A nanobody at the surface of Filifactor Prp

The surface that this nanobody covered on Prp, a ribosomal processing cysteine protease from Filifactor, consisted mainly of one face of a helix, neighbouring strands and the short turn between them. It offered nonpolar side chains, charged groups and exposed backbone. All structures and outcomes described here were computed, not measured.

The target sequence was: MTKISIIDNHVSKKLQISLEGHSGYADAGEDIVCSAISVLSQAIFNGITEVLKYDISYKVQDGYFYFEIPDSMLKQDSRVKALLDTFVLNLKDLEIQYKDYIKLCIEEVH

The starting nanobody was: QVQLVESGGGSVQAGGSLRLSCAASGTTSNIQVMGWFRQAPGKEREGVAALYPSSGSTYYADSVKGRFTVSLDNAKNTVYLQMNSLKPEDTALYYCAASRFPFGPALSPSGYAYWGQGTQVTVSA

Predicted starting complex, target first:
Amino acid sequence: MTKISIIDNHVSKKLQISLEGHSGYADAGEDIVCSAISVLSQAIFNGITEVLKYDISYKVQDGYFYFEIPDSMLKQDSRVKALLDTFVLNLKDLEIQYKDYIKLCIEEVH
Amino acid sequence: QVQLVESGGGSVQAGGSLRLSCAASGTTSNIQVMGWFRQAPGKEREGVAALYPSSGSTYYADSVKGRFTVSLDNAKNTVYLQMNSLKPEDTALYYCAASRFPFGPALSPSGYAYWGQGTQVTVSA
């Protein structure tokens, strides 16, 4: 099961995104769930960092990807919001299609 | 695009050491994982070691744990594989690989977009 957490953190004033855990997939090259999550998360992260040229805090390791978006960036640049809304839209579809392998949690922290 | 060039392969006797280097060039600013793979004749390509620059995390195949060490020189965009206590079973063509995809199995070839040409390591009994 891959757990995907999106936290709108009003204390730290940032949106925090984490992807954690393996989907329960077959061997390498056979796990279409991991591939879909990887391509989607890569596209959004690169859209922000490589296309829009923002520096953002992130951490990557095996079965774990974390990044955060300052609230100010979201407020000042509608292109960042569009990328993140696209991310969430597609994650919801993937959760429906692969409900035994993906869990999406969207929360607010005050 | 990312180009990867391996070096440091060669022939050694069992118990010996080699250090492989992989120099990355091109658009390297957002590489999130670098790995070493190997393929012996008649076998599938297998993961040997991987390193995630942002976290510093390293991963090793069970067959090489305690003998091999992967490391990164950020200033040179170069990843190294220090191979100690080499065995004839380590004989293979060794590939460097890299990806900007942040999520996937560290020791799986499917997690990697860019590949070097390989460098041969031959270990005699």

Residues are numbered sequentially along each chain, not by an antibody scheme. At the start, the binder's CDR1 loop lay by the target's Asn46, Thr49 and Glu50, CDR2 followed the target from Tyr58 to Asp62, and CDR3 reached target residues including Ser38, Gln42 and Asp62. Each trial edited the working design, the best binder up to that point, and was compared with it.

The first trial made Q32I/S54M/S110N. The binder's Gln32, in CDR1, had rested on target Val60. Its Ser54, in CDR2, had touched target Tyr58 and hydrogen-bonded to the backbone of Val60, while its Ser110, in CDR3, had bonded to the backbone of target Gly29. Introduced into the working design, the edits produced a predicted loss in binding. The variant could not be placed reliably, so its contacts were unknown, though methionine lacks the hydroxyl with which serine can bind a strand edge.

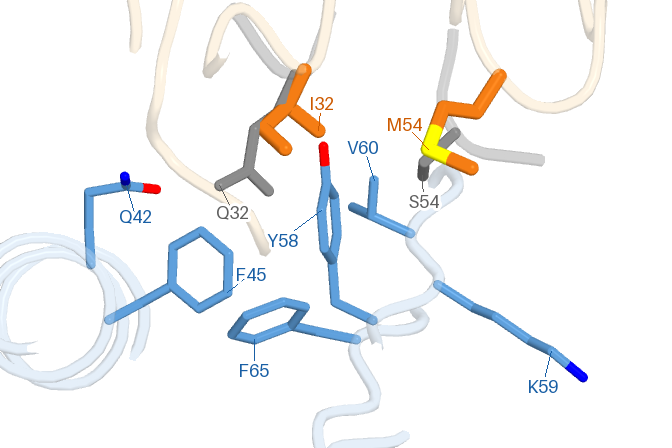
Q32I and S54M are shown near target Phe45, Tyr58 and Val60, with old side chains gray, new ones orange and target residues blue. The close-ups each come from a single predicted structure, whose polar contacts are dashed; some don't hold up in repeat predictions, and the text doesn't count them.

Next came Y52D/A106H. The binder's Tyr52, in CDR2, had lain across target Val60, Gln61 and Asp62, and its Ala106, in CDR3, had sat against that aspartate and made a backbone hydrogen bond to it. The variant's predicted affinity decreased. No dependable arrangement emerged, perhaps because a broad ring had given way to a negative charge beside target Asp62.

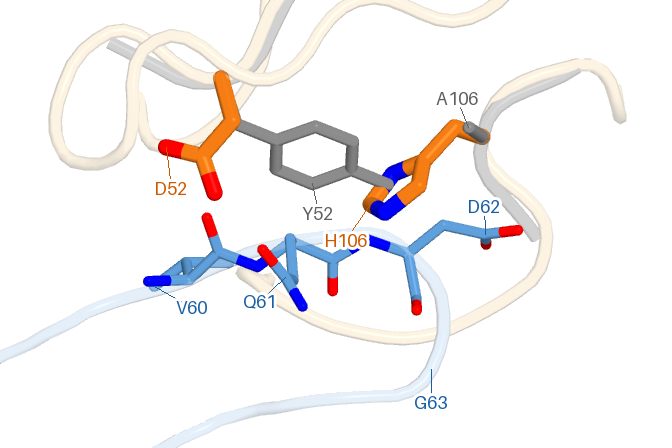
Y52D and A106H are overlaid on the earlier pose, beside target Val60 to Gly63.

Y52N/A106R changed the same two binder residues around target Asp62. With these edits, the binder was expected to grip the target worse, and its position was uncertain. Arginine could in principle pair with the aspartate, but any such attraction apparently failed to offset the missing ring or the added bulk.

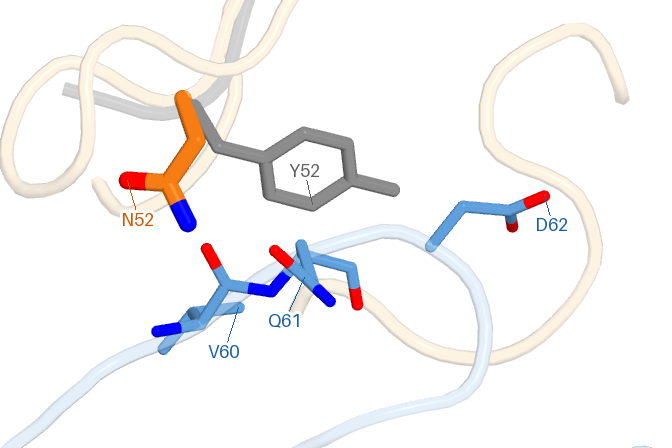
Y52N is overlaid on the earlier pose, beside target Val60, Gln61 and Asp62.

F103L/A106L/S108N lay wholly within CDR3. The binder's Phe103 had contacted target Thr2, Leu19, Ile37 and Ser38, its Ala106 had met target Asp62, and its Ser108 had grazed target Ala28 and Gly29. The computed affinity trailed that of the working design. Without a settled complex, the cause could not be assigned among the edits.

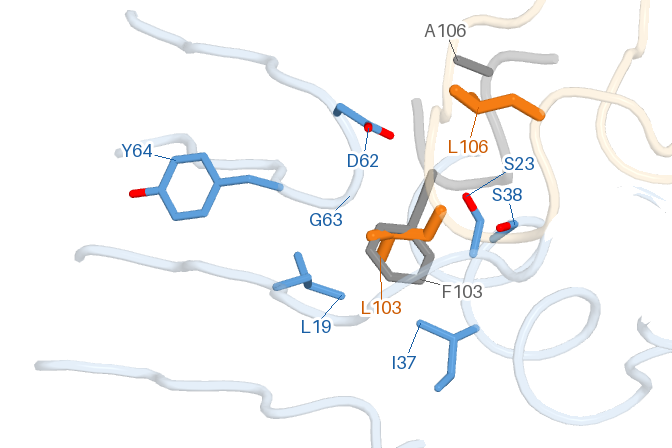
F103L and A106L are shown with target Leu19, Ile37, Ser38 and Asp62.

S54K/S110L replaced the binder serines that had bonded to the target backbone at Val60 and Gly29. The computed verdict was reduced binding. The variant had no clear placement, and loss of the short link to target Val60 was one plausible cause.

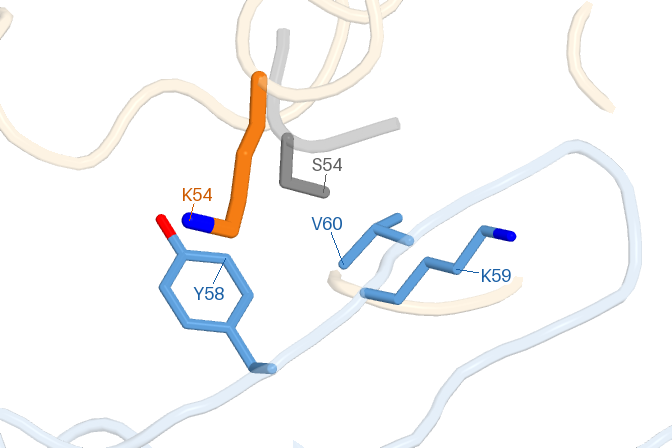
S54K is shown beside target Tyr58, Lys59 and Val60.

Y52L/S57M altered the binder's Tyr52, spanning target Val60 to Asp62, and its CDR2 neighbour Ser57, which had hydrogen-bonded to target Gln61. The pair lowered predicted affinity and left the geometry unresolved. Nonpolar character alone seemed a poor substitute for a flat ring and a hydroxyl. The starting sequence remained the working design.

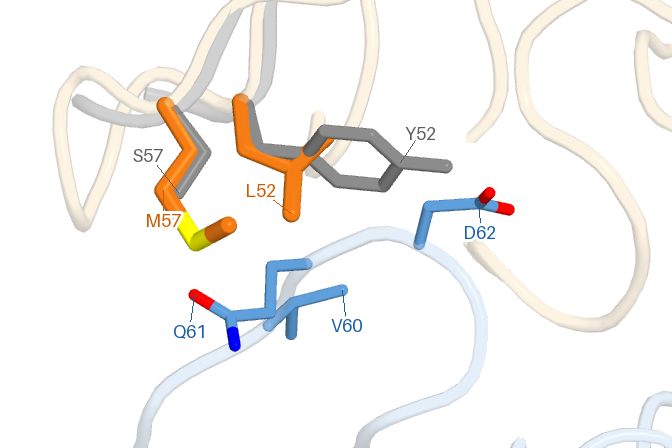
Y52L and S57M are overlaid on the earlier pose, along target Val60, Gln61 and Asp62.

N30R/F103G edited CDR1 and CDR3 together. The binder's Asn30 had hydrogen-bonded to target Asn46 and Thr49 and touched Glu50, while its Phe103 had covered the patch around target Leu19 and Ile37. In the working design, these edits produced a predicted gain in binding and were carried forward. Arg30 kept the bond to target Asn46 and formed a salt bridge with Glu50, whereas Gly103 only brushed target Ser38. The binder's Ser29 lost its bond to target Glu50, and its Ser55 and Pro102 lost their packing against target Lys59 and Gln42, respectively. The new charge pair may have outweighed these losses, or glycine may have eased the loop's fit.

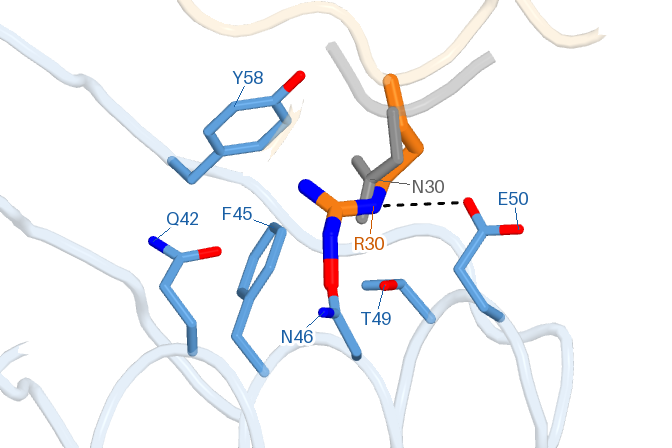
N30R is shown with target Asn46, Thr49 and Glu50.

Y52S/S55M replaced the binder's ring over target Val60 to Asp62 and a CDR2 serine bonded to the backbone of target Val60. The variant's modelled affinity decreased sharply, and no trustworthy pose was found. Removing packing and a hydrogen bond from the same strand may have loosened CDR2.

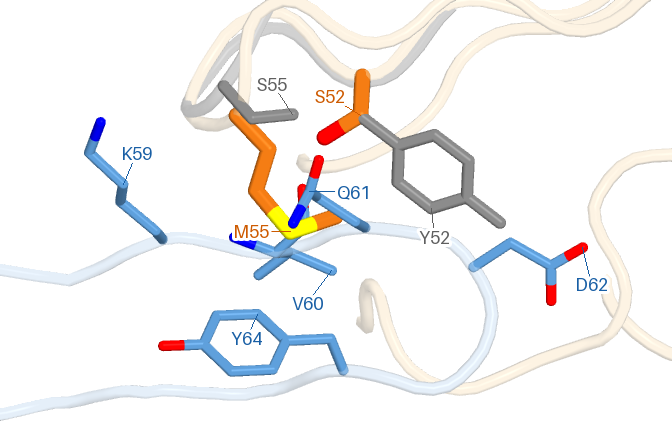
Y52S and S55M are overlaid on the earlier pose, near target Lys59 to Asp62.

Q32F/P102F put aromatic rings into CDR1 and CDR3. In the working design, the binder's Gln32 had hydrogen-bonded to target Gln42, and its Pro102 had leaned on target Val60. With these edits, the binder was predicted to grip the target better, and both were kept. Phe32 lay against target Phe45, Tyr58 and Val60. Phe102 contacted target Gln42, Val60 and Phe65 and made a backbone hydrogen bond to Gln42. Together the rings probably covered the nonpolar surface between helix and strands more fully.

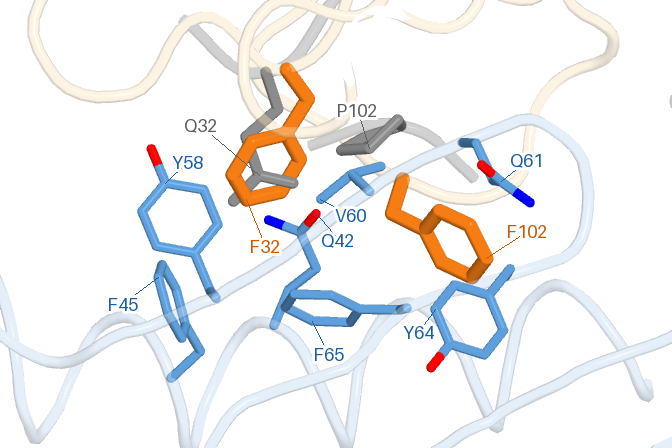
Q32F and P102F are shown among target Gln42, Phe45, Tyr58, Val60 and Phe65.

Y52N/F101S exchanged two binder rings for small polar groups. Tyr52 had covered target Val60 to Asp62, and Phe101, in CDR3, had rested on target Val39 and Gln42. The expected affinity fell far below that of the working design. No contacts could be read with confidence, but the edits presumably removed support from both strand and helix.

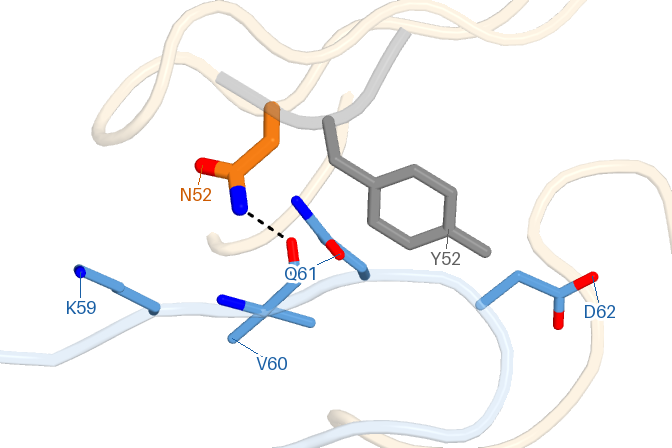
Y52N is shown beside target Lys59 to Asp62.

Y52R/Y59K placed positive charges near target Asp62. Both CDR2 tyrosines had touched that residue, and Tyr59 had also hydrogen-bonded to its backbone. The predicted verdict was greatly reduced binding, with no well-defined complex. The turn seemed to suit the shape of the rings more than flexible side chains of complementary charge.

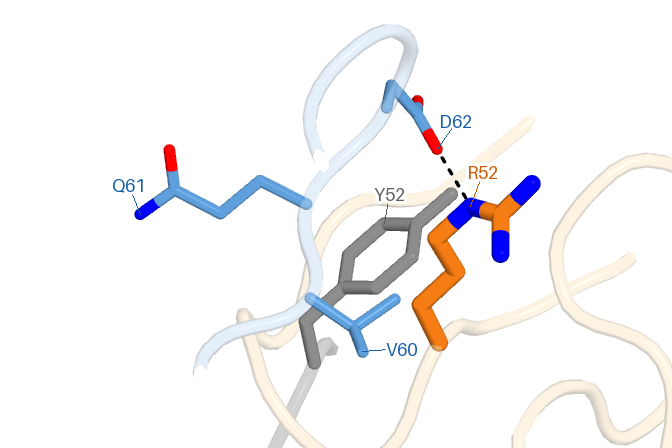
Y52R is shown with target Val60, Gln61 and Asp62.

S54G/G104K followed. The binder's Ser54 had contacted target Tyr58 and Lys59 and bonded to the backbone of Val60, while its Gly104, in CDR3, had skimmed target Asp62. The edits lowered computed affinity. Gly54 made no lasting contact, although Lys104 bonded to the backbone of target Gly29 and the binder's Ser55 regained contact with target Lys59. These additions apparently did not repay what Ser54 had supplied.

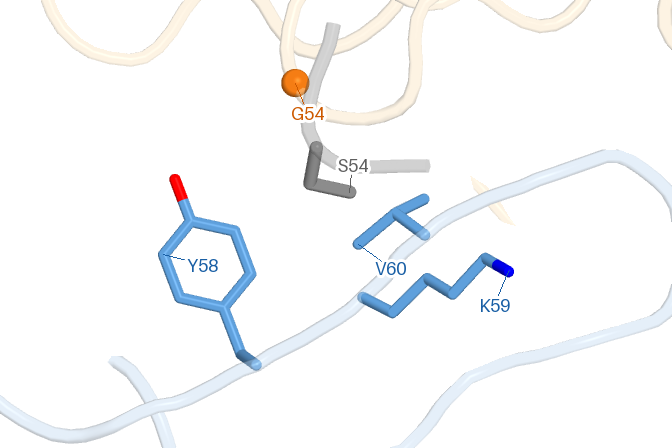
S54G is shown next to target Tyr58, Lys59 and Val60.

S29Y/S54A/A106V touched all three loops. The binder's Ser29 had made only glancing contact with target Glu50 and Tyr58, whereas its Ser54 and Ala106 had hydrogen-bonded to target Val60 and Asp62, respectively. Introduced into the working design, the edits produced a large predicted loss in binding. The pose was indeterminate, leaving both the missing hydroxyl and crowding by the larger side chains as possible causes.

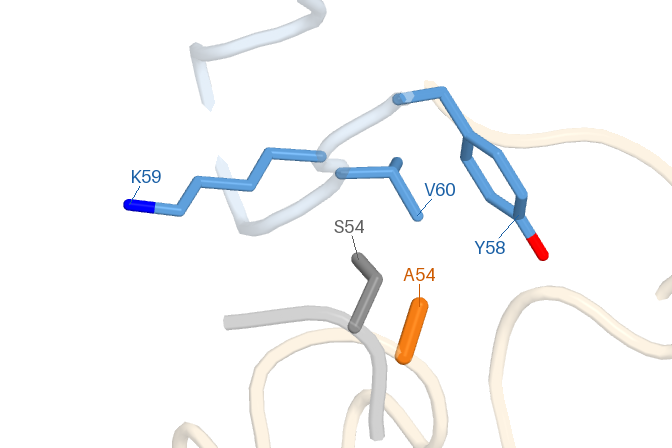
S54A is shown with target Tyr58, Lys59 and Val60.

S54I/Y59W enlarged two binder residues that had bonded to the target backbone, at Val60 and Asp62. The variant's predicted affinity decreased steeply, and it could not be positioned with any certainty. Both hydroxyls were gone, and the bulkier replacements may have fitted poorly so close to the target's main chain.

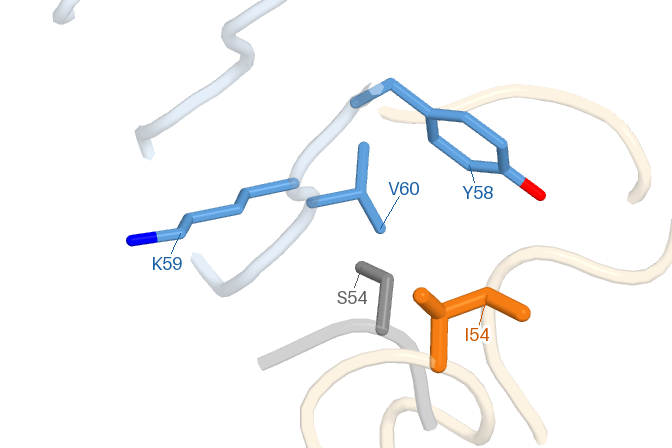
S54I is shown near target Tyr58, Lys59 and Val60.

F101H was made alone, at the binder ring that had rested on target Val39 and Gln42. With this edit, the binder was expected to grip the target better, and it became the working design. His101 retained only the contact with target Gln42. Elsewhere, the binder's Arg30 gained contact with target Thr49 and its Pro105 lost contact with target Ala28. A smaller, more polar ring may have suited the glutamine, but the contacts did not clearly explain the gain.

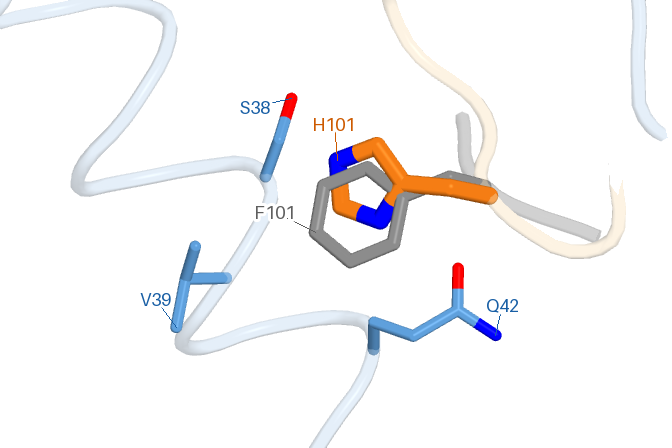
F101H is shown beside target Ser38, Val39 and Gln42.

Y52V, also a single edit, shortened the binder side chain lying across target Val60, Gln61 and Asp62. Its computed affinity trailed that of the working design by a wide margin, and no reliable complex emerged. Here the loss could be traced to position 52 itself, probably because valine could not span the surface that tyrosine had covered.

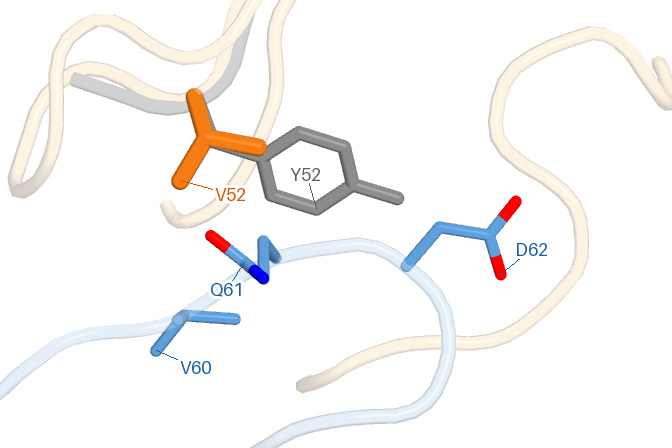
Y52V is overlaid on the earlier pose, beside target Val60, Gln61 and Asp62.

S55E/R100K/S110L edited CDR2 and CDR3. The binder's Ser55 had bonded to the backbone of target Val60, its Arg100 had bonded through its own backbone to target Gln42, and its Ser110 no longer had a persistent partner. The predicted verdict was improved binding, and the edits were kept. Glu55 gave up the hydrogen bond and lay against target Lys59, Lys100 preserved the backbone bond, and Leu110 made no regular contact. Attraction between glutamate and the target's lysine may have helped, although no salt bridge was seen and no edit was tested alone.

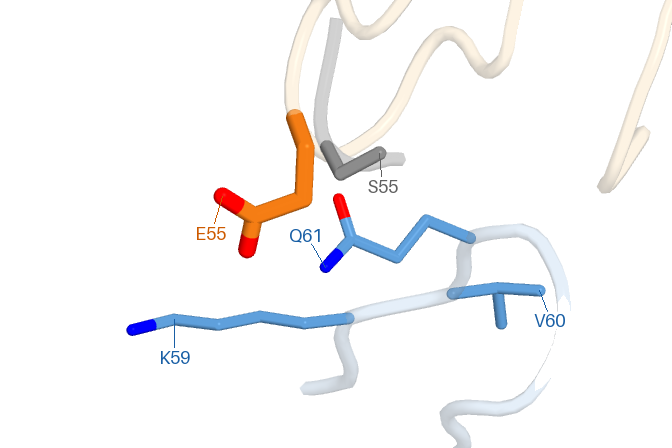
S55E is shown with target Lys59, Val60 and Gln61.

The best design overall carried N30R/Q32F/S55E/R100K/F101H/P102F/F103G/S110L. Its interface was confidently modelled, and it was predicted to bind far better than the starting nanobody.

Its sequence was: QVQLVESGGGSVQAGGSLRLSCAASGTTSRIFVMGWFRQAPGKEREGVAALYPSEGSTYYADSVKGRFTVSLDNAKNTVYLQMNSLKPEDTALYYCAASKHFGGPALSPLGYAYWGQGTQVTVSA

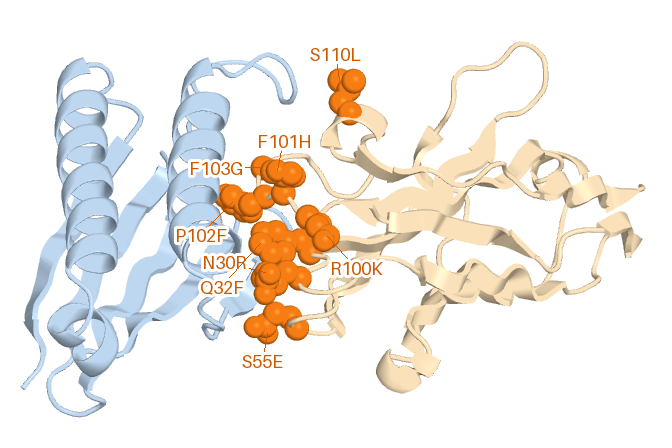
The final complex is shown with the target pale blue, the binder pale orange and side chains that differ from the start as orange spheres.

The predictions favored a binder that preserved its hold on the target from Lys59 to Asp62. The clearest need was the binder's Tyr52, since every variant replacing it fared worse, including a single edit. Around it, the favored binder kept hydroxyl-bearing Ser54, Ser57 and Tyr59 for hydrogen bonds and a small Ala106 against target Asp62. Replacing these also accompanied predicted losses, though always alongside other edits.

Toward the helix, the predictions favored a long, positive Arg30 opposite target Glu50, aromatic Phe32 and Phe102 over the region around target Phe45, Val60 and Phe65, and histidine over phenylalanine at binder position 101. The binder's backbone at positions 100 and 102 held target Gln42, and binder positions 55 and 103 accepted glutamate and glycine. Of the retained edits, only F101H was shown to help on its own. The changes to avoid, by these predictions, were trading the binder's tyrosines for charges near target Asp62, removing the hydroxyl of its Ser54 and enlarging its Ala106.